Substitutions in a nanobody modeled against an ester cyclase

The target was an ester cyclase, possibly a single domain of the full protein. Its binding site combined a helix, the chain's C-terminal tail, and neighboring strands and loops. The binder was a nanobody, numbered here, like the target, sequentially along its chain. All structures and changes in binding were computed, and none was checked by experiment.

Target sequence: MEEARNITVRSCEVFNDHDERPPNVAEFTFEAPGGVRLEGREPAASYDKARLKGFPNARRTVQNEVVSGPWVVQECTVEGRHSDPLDGPAGIISATGREVVVKCVHIGRYENGFATDVKLYYDQIDLLTQLGLMSEPA

Starting nanobody: QVQLQESGGGLVQAGGSLRLSCAVSGIAVGAFSIYWYRQAPGKQRELVAIILPNGRQFYADSAKGRFTISRDNTKNTVYLQMDNLKPEDTAVYYCNAQDLADNYWGQGTQVTVSS

The predicted pose of the binder on its target:
Amino acid sequence: MEEARNITVRSCEVFNDHDERPPNVAEFTFEAPGGVRLEGREPAASYDKARLKGFPNARRTVQNEVVSGPWVVQECTVEGRHSDPLDGPAGIISATGREVVVKCVHIGRYENGFATDVKLYYDQIDLLTQLGLMSEPA
Amino acid sequence: QVQLQESGGGLVQAGGSLRLSCAVSGIAVGAFSIYWYRQAPGKQRELVAIILPNGRQFYADSAKGRFTISRDNTKNTVYLQMDNLKPEDTAVYYCNAQDLADNYWGQGTQVTVSS
């Protein structure tokens, strides 16, 4: 439990430093909204790089954490400004200049001090609305 | 096997109307968020409209007031009613069904708006 928390803090620091290098774990699975399923650290790092590309100042902050055995669940916020083109699942989104605050849940399974499974959950429509790309009828 | 099939595209004069259909099989359309995207030649794919499982609707600024997304759960079909069409609406229109785990695309239907 303490080891999993320490690694989760380190992972948040890697995200916030925009580090693109994959960790030293041979097997890793990653899932995210939009049917994203990736195996291996390199594809998962490429996903983060594509997301961070549109938000070069993005920062993730852990708001709450639940630990159960090898599992760590974190409620997070990711803040950033959409200042560069964003590689999205349906194509590139031109910079909007908008500031966003995205709430997300990060679920990680850890073995021997390293994440082996990560699932990311967030509201994609909330993000699009904050970017000014979509709105409800008045 | 999940399949999304768009139809209703075609050639229309500016100011005219078209109704696109997205017929869905293999999933219940009401359990997914359904998106309409469009892509003009040489341009980036862009979102046009969304309908949520709970029926809430979202539109891009370019579509608001002119386009209406709707869903018929008994026919398992989503529609995009496009009114007052402009040449800049010319594109291939795609329907897309997403939930947390899955992301399904149709093949697209061509809409061409002449001046």

In the starting model, the nanobody's CDR2 loop lay against target I125 and the tail from M134 to P137, while CDR3 reached target G34, R37 and Y121. In each round, a script altered the reference, meaning the best design so far, and the variant was compared with it.

Round 1 changed R to Y at position 56 and F to M at position 58, and computed binding fell sharply. Nanobody R56 had formed a salt bridge with target E136, and F58 had rested on target I125 and M134 through E136. The variant had no reliable bound model. Losing either the charge or the rigid ring could have been responsible, and the starting design remained the reference.

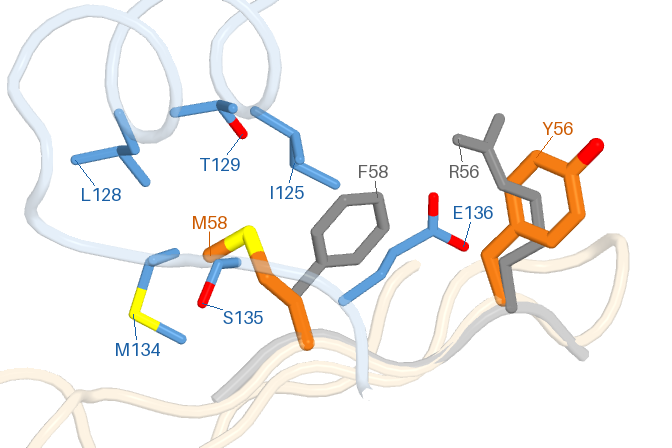
R to Y at 56 and F to M at 58, overlaid on the reference pose near target I125, M134 and E136, with old side chains gray, new ones orange and target residues blue. Each close-up shows one of several predicted models, with close polar atoms joined by dashes; a bond that most other predictions lack is treated as absent in the text.

Round 2 combined Y to P at position 35 with L to S at position 52, a pair predicted to be very harmful. Nanobody Y35 had only grazed target I125, whereas L52 had packed against it. Serine offers little nonpolar surface and proline can distort a strand, so either might explain why the variant could not be placed with confidence. Both were discarded.

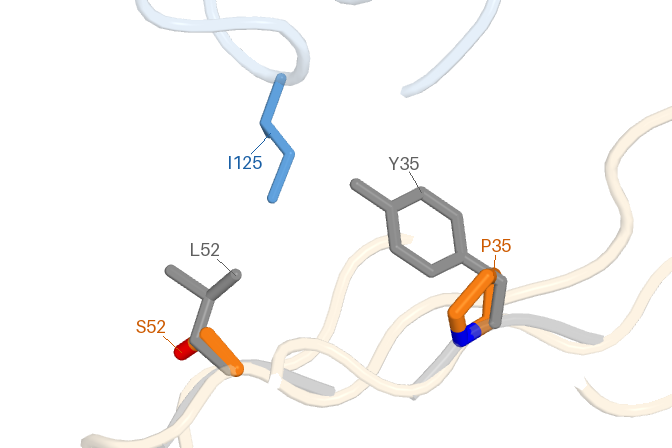
Y to P at 35 and L to S at 52, overlaid on the reference pose beside target I125.

In round 3, I to W at position 50 sent computed binding far down. The isoleucine had fitted against target I125 and M134, and no dependable complex emerged with tryptophan. Both residues are hydrophobic, so the much larger ring probably lacked room. Isoleucine stayed.

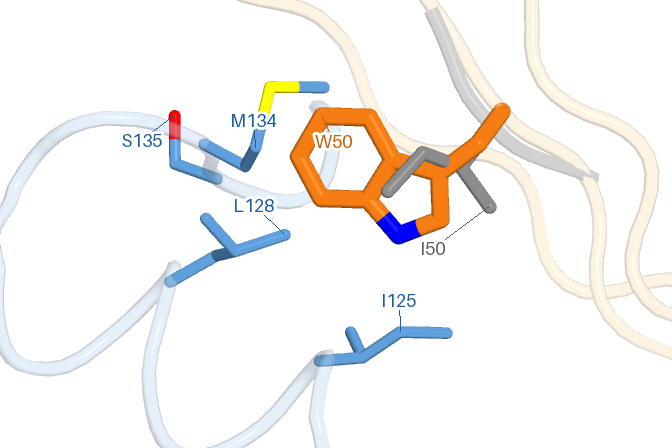
I to W at 50, overlaid on the reference pose near target I125, L128 and M134.

Round 4 tried F to T at position 58, which was predicted to be severely harmful and was dropped. The phenylalanine had spanned target I125 and the tail, and without it the binding mode became uncertain. Small, partly polar threonine probably could not cover the same surface.

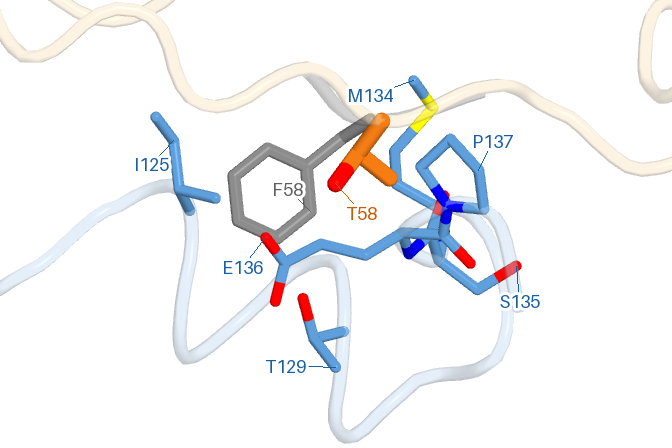
F to T at 58, overlaid on the reference pose near target I125, M134 and E136.

Round 5 introduced Q to R at position 57 and L to F at position 100, and computed binding went up. Position 57 only brushed the target's tail with either residue. L100 had packed against target Y121, but F100 also reached E31, A32 and P33 and made a backbone hydrogen bond with G35. Elsewhere, nanobody K64 lost its hydrogen bond to the backbone of target E136. The ring's wider coverage was a plausible source of the gain, although neither substitution was tested alone. Both entered the reference.

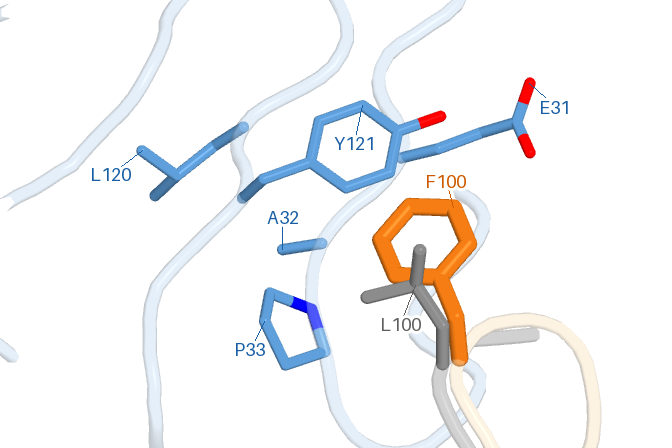
L to F at 100, with target E31, A32, P33 and Y121.

Round 6 made Y to T at position 59 and F to R at position 100, with a strongly harmful predicted effect. Nanobody Y59 had lain against target P137 and shared a backbone hydrogen bond with S135, while F100 had covered P33 and Y121. Replacing both rings with polar side chains may have removed too much packing. No trustworthy complex resulted, and the reference stood.

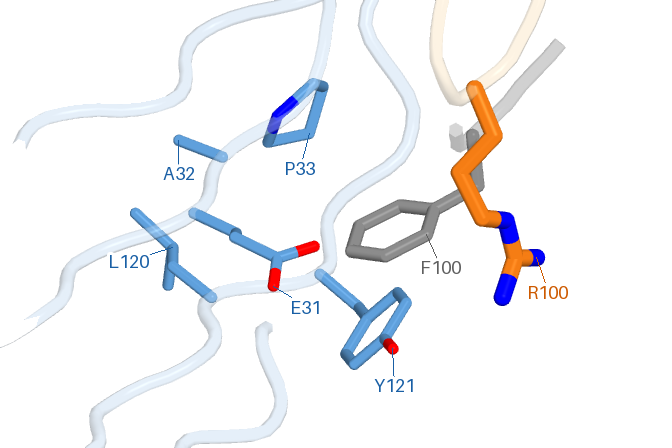
F to R at 100, with target E31, P33 and Y121.

In round 7, R to M at position 56 and Y to F at position 59 lowered computed binding greatly and were rejected. The variant had no convincing placement on the target. Phenylalanine retained the ring that had met target P137, but methionine could not reproduce the salt bridge to E136, making the lost charge the likelier cause.

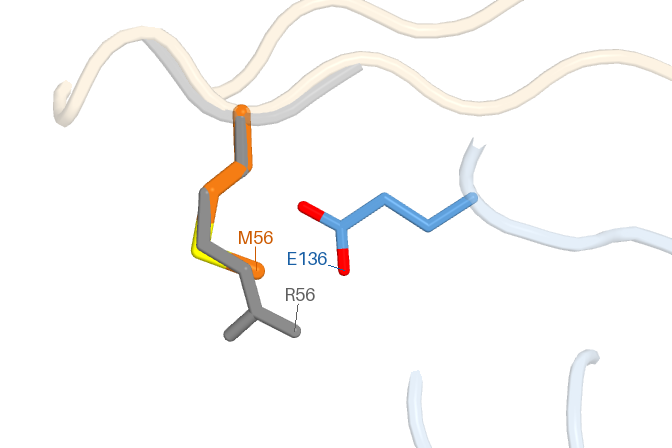
R to M at 56, overlaid on the reference pose beside target E136.

Round 8 paired Y to V at position 59 with N to H at position 103, and the prediction was again very harmful. Valine removed the ring beside target P137, and histidine replaced an asparagine that had hydrogen-bonded to the backbone of target G34. Without a reliable model, less bulk at one site could not be distinguished from more at the other. Neither was kept.

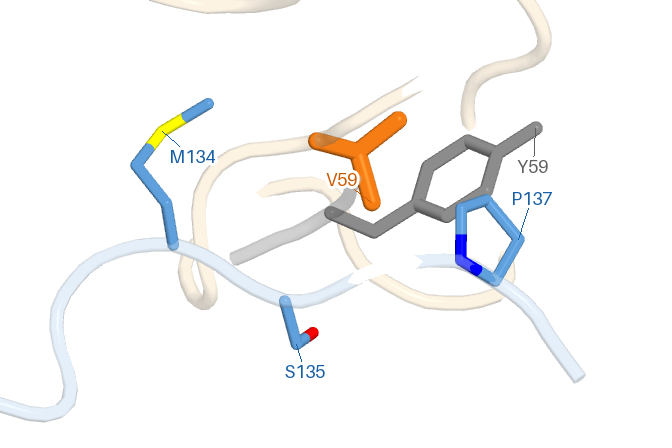
Y to V at 59, with target M134, S135 and P137.

Round 9 changed A to D at position 28, which was predicted to be harmless but no improvement. Neither residue at this CDR1 position made lasting contact with the target, which fitted the unchanged result. The reference kept its alanine.

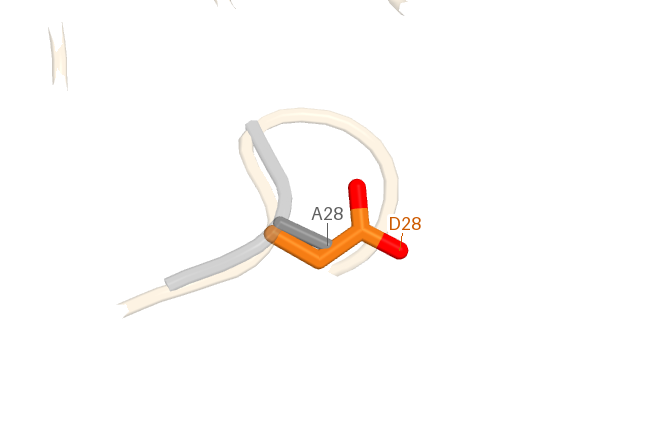
A to D at 28, with no target residue close enough to show.

In round 10, N to A at position 103 raised computed binding. The asparagine had packed against target G34 and hydrogen-bonded to its backbone, whereas alanine hardly reached G34 or G35. However, nanobody Q98 now packed against G34, and both Q98 and Y35 gained hydrogen bonds to target Q124. The smaller side chain may have let CDR3 settle more favorably, showing how giving up one hydrogen bond can make way for others. A103 was carried forward.

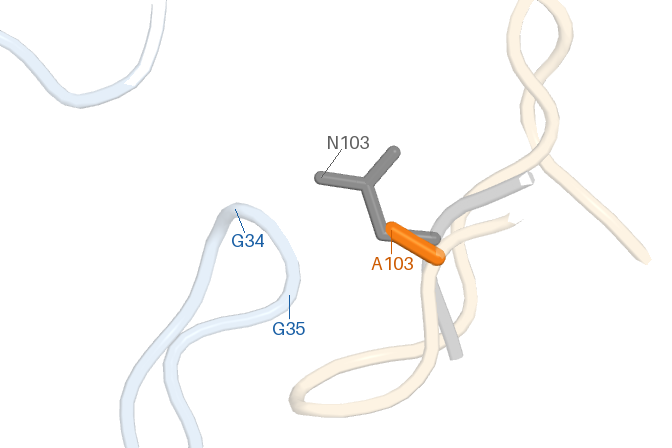
N to A at 103, with target G34 and G35.

Round 11 combined A to D at position 28 with D to R at position 99, and the pair was predicted to be helpful. Neither position held a steady target contact before or after, although nanobody Q44 gained a hydrogen bond to target S94. The local contacts therefore did not explain the gain. D28 alone had made no difference in an earlier reference, which pointed toward R99 without isolating it. Both were adopted.

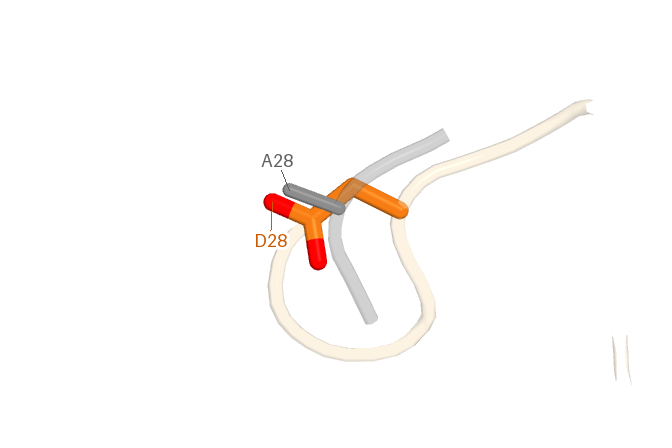
A to D at 28, with no target residue near enough to be drawn.

With A to Y at position 101 in round 12, computed binding went down. Tyrosine packed against target E31 and R37, as alanine had, and added a hydrogen bond from its backbone to R37. Yet nanobody F100 lost contact with target K119, and Q44 lost its bond to target S94. The bulky ring may have shifted the fit at its neighbors' expense, and alanine was retained.

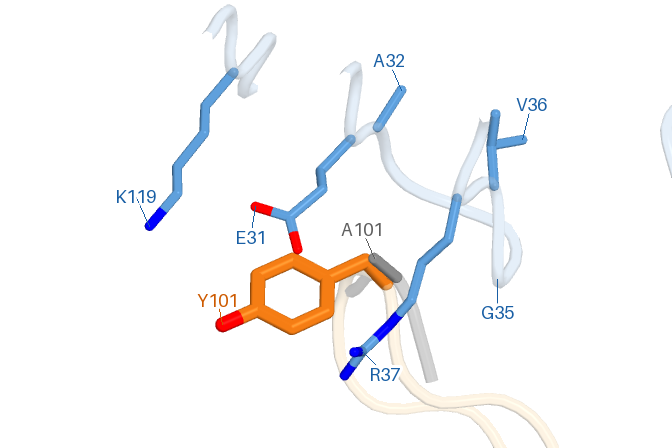
A to Y at 101, with target E31, R37 and K119.

Round 13 tested I to F at position 50, predicted to be highly harmful. As with tryptophan, no credible complex was found. The space against target I125 and M134 seemed to suit a compact, branched side chain better than an aromatic ring, so I50 remained.

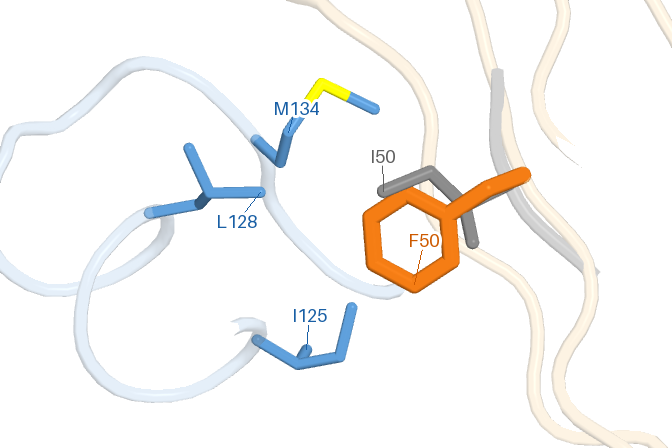
I to F at 50, overlaid on the reference pose near target I125, L128 and M134.

Round 14 changed R to Y at position 56 and R to K at position 57, and computed binding dropped steeply. Lysine preserved the charge at a position that scarcely met the target, while tyrosine removed the salt bridge to target E136. The latter was the more probable reason that the bound pose became uncertain. The reference was unchanged.

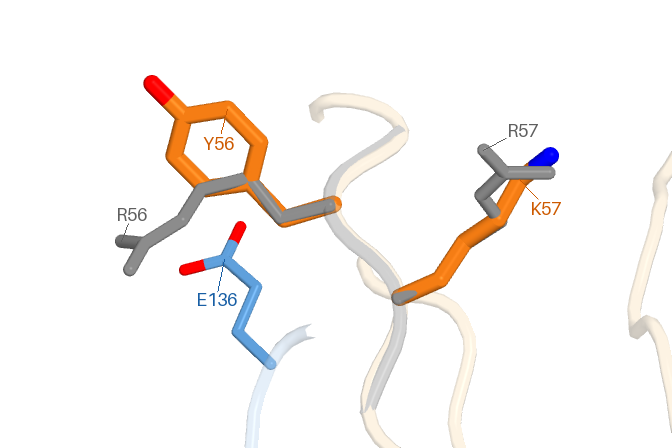
R to Y at 56 and R to K at 57, overlaid on the reference pose beside target E136.

In round 15, R to Q at position 57 and F to L at position 58 left computed binding about level. Position 57 stayed peripheral, and leucine packed against the same target residues as phenylalanine, I125 and M134 through E136. Nanobody K64 regained its bond to the target E136 backbone, while Q44 lost its bond to S94. Position 58 apparently needed hydrophobic bulk but not necessarily a ring. With no gain, the pair was left out.

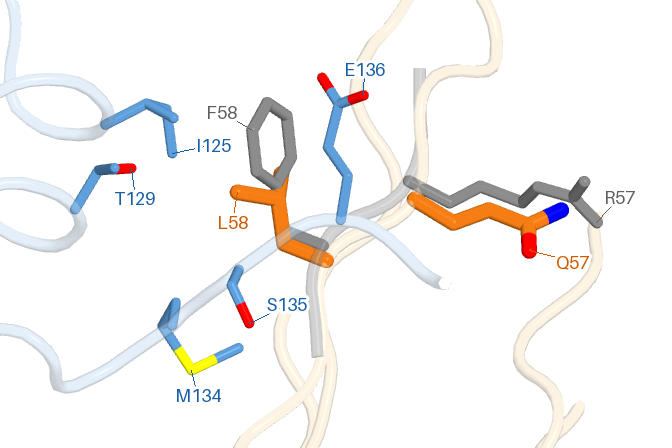
F to L at 58 and R to Q at 57, with target I125, M134 and E136.

Round 16 made I to K at position 50, which cut computed binding drastically and was discarded. The variant could not be positioned reliably. Lysine would have put a charge against nonpolar target I125 and M134, so this position appeared sensitive to polarity as well as shape.

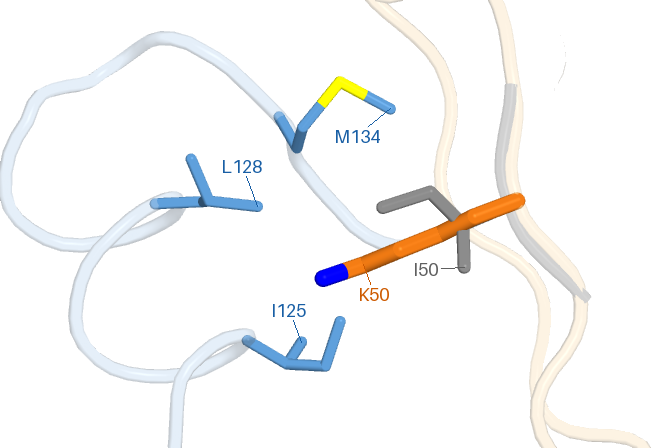
I to K at 50, overlaid on the reference pose near target I125, L128 and M134.

Round 17 brought R to N at position 56 and F to E at position 100, together predicted to be very harmful. Asparagine could not form the salt bridge to target E136. Glutamate replaced the ring against target P33, K119 and Y121 with a negative charge near E31. Either could have accounted for the lack of a dependable model, and neither was retained.

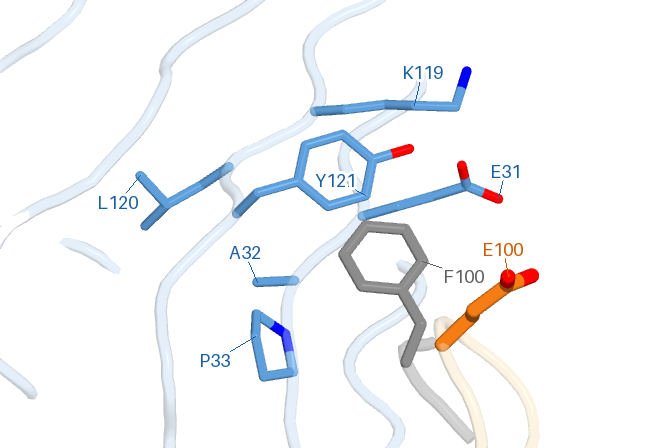
F to E at 100, overlaid on the reference pose near target E31, P33, K119 and Y121.

Round 18 changed Y to F at position 59 and A to S at position 101, a combination predicted to be harmless, without improving on the reference. F59 kept the packing against target P137 and the backbone bond with S135. S101 hydrogen-bonded to target E31 and R37, perhaps only repaying the cost of shedding water. The pair was not adopted, but the tolerance of F59 supported the inference that losing R56 had caused the decline in round 7.

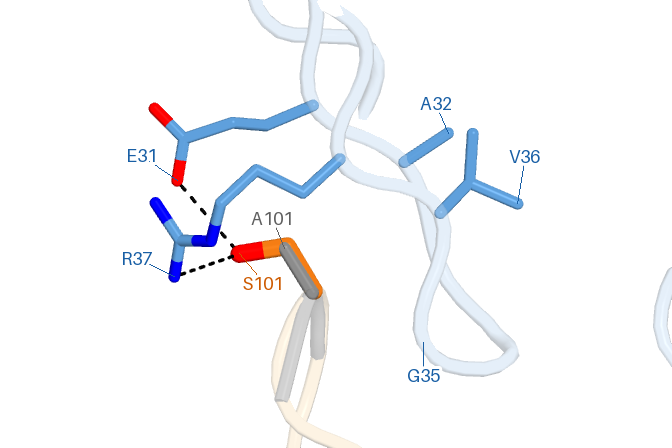
A to S at 101, with target E31, G35 and R37.

The best design was the reference established in round 11. It carried A to D at position 28, Q to R at 57, D to R at 99, L to F at 100 and N to A at 103. Its predicted binding was far better than that of the start, and its interface was modeled with confidence.

Final nanobody: QVQLQESGGGLVQAGGSLRLSCAVSGIDVGAFSIYWYRQAPGKQRELVAIILPNGRRFYADSAKGRFTISRDNTKNTVYLQMDNLKPEDTAVYYCNAQRFADAYWGQGTQVTVSS

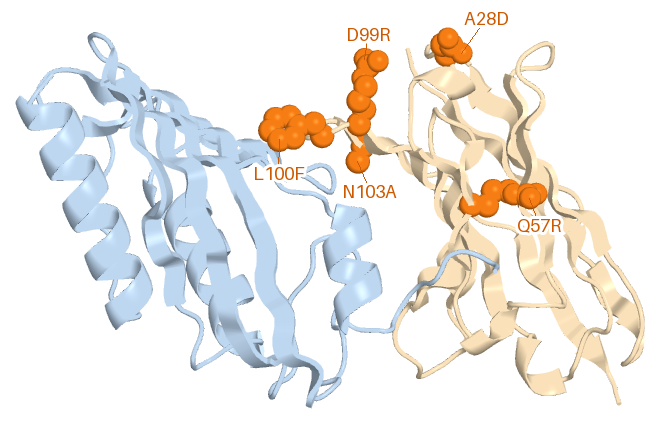
The final complex, with the target pale blue, the nanobody pale orange and the side chains that differ from the start as orange spheres.

Overall, the predictions favored a closely fitted hydrophobic surface against target I125 and M134: isoleucine at nanobody position 50 and phenylalanine or leucine at 58, with L47 and L52 alongside. Along the target's tail, they favored arginine at 56 opposite E136 and an aromatic ring at 59 against P137, though both preferences were inferred from paired substitutions. In CDR3, they favored phenylalanine at 100 against target P33 and Y121, a small residue at 101, and alanine at 103, which accompanied hydrogen bonds from nanobody Y35 and Q98 to target Q124. The salt bridge from nanobody D102 to target R37 was present at the start and the end but was never varied.

The models argued against aromatic rings or lysine at 50, threonine at 58 and tyrosine at 101. Every variant that removed the charge at 56, took the ring from 59 or put a charge at 100 also fared much worse, always with a second substitution sharing the possible blame.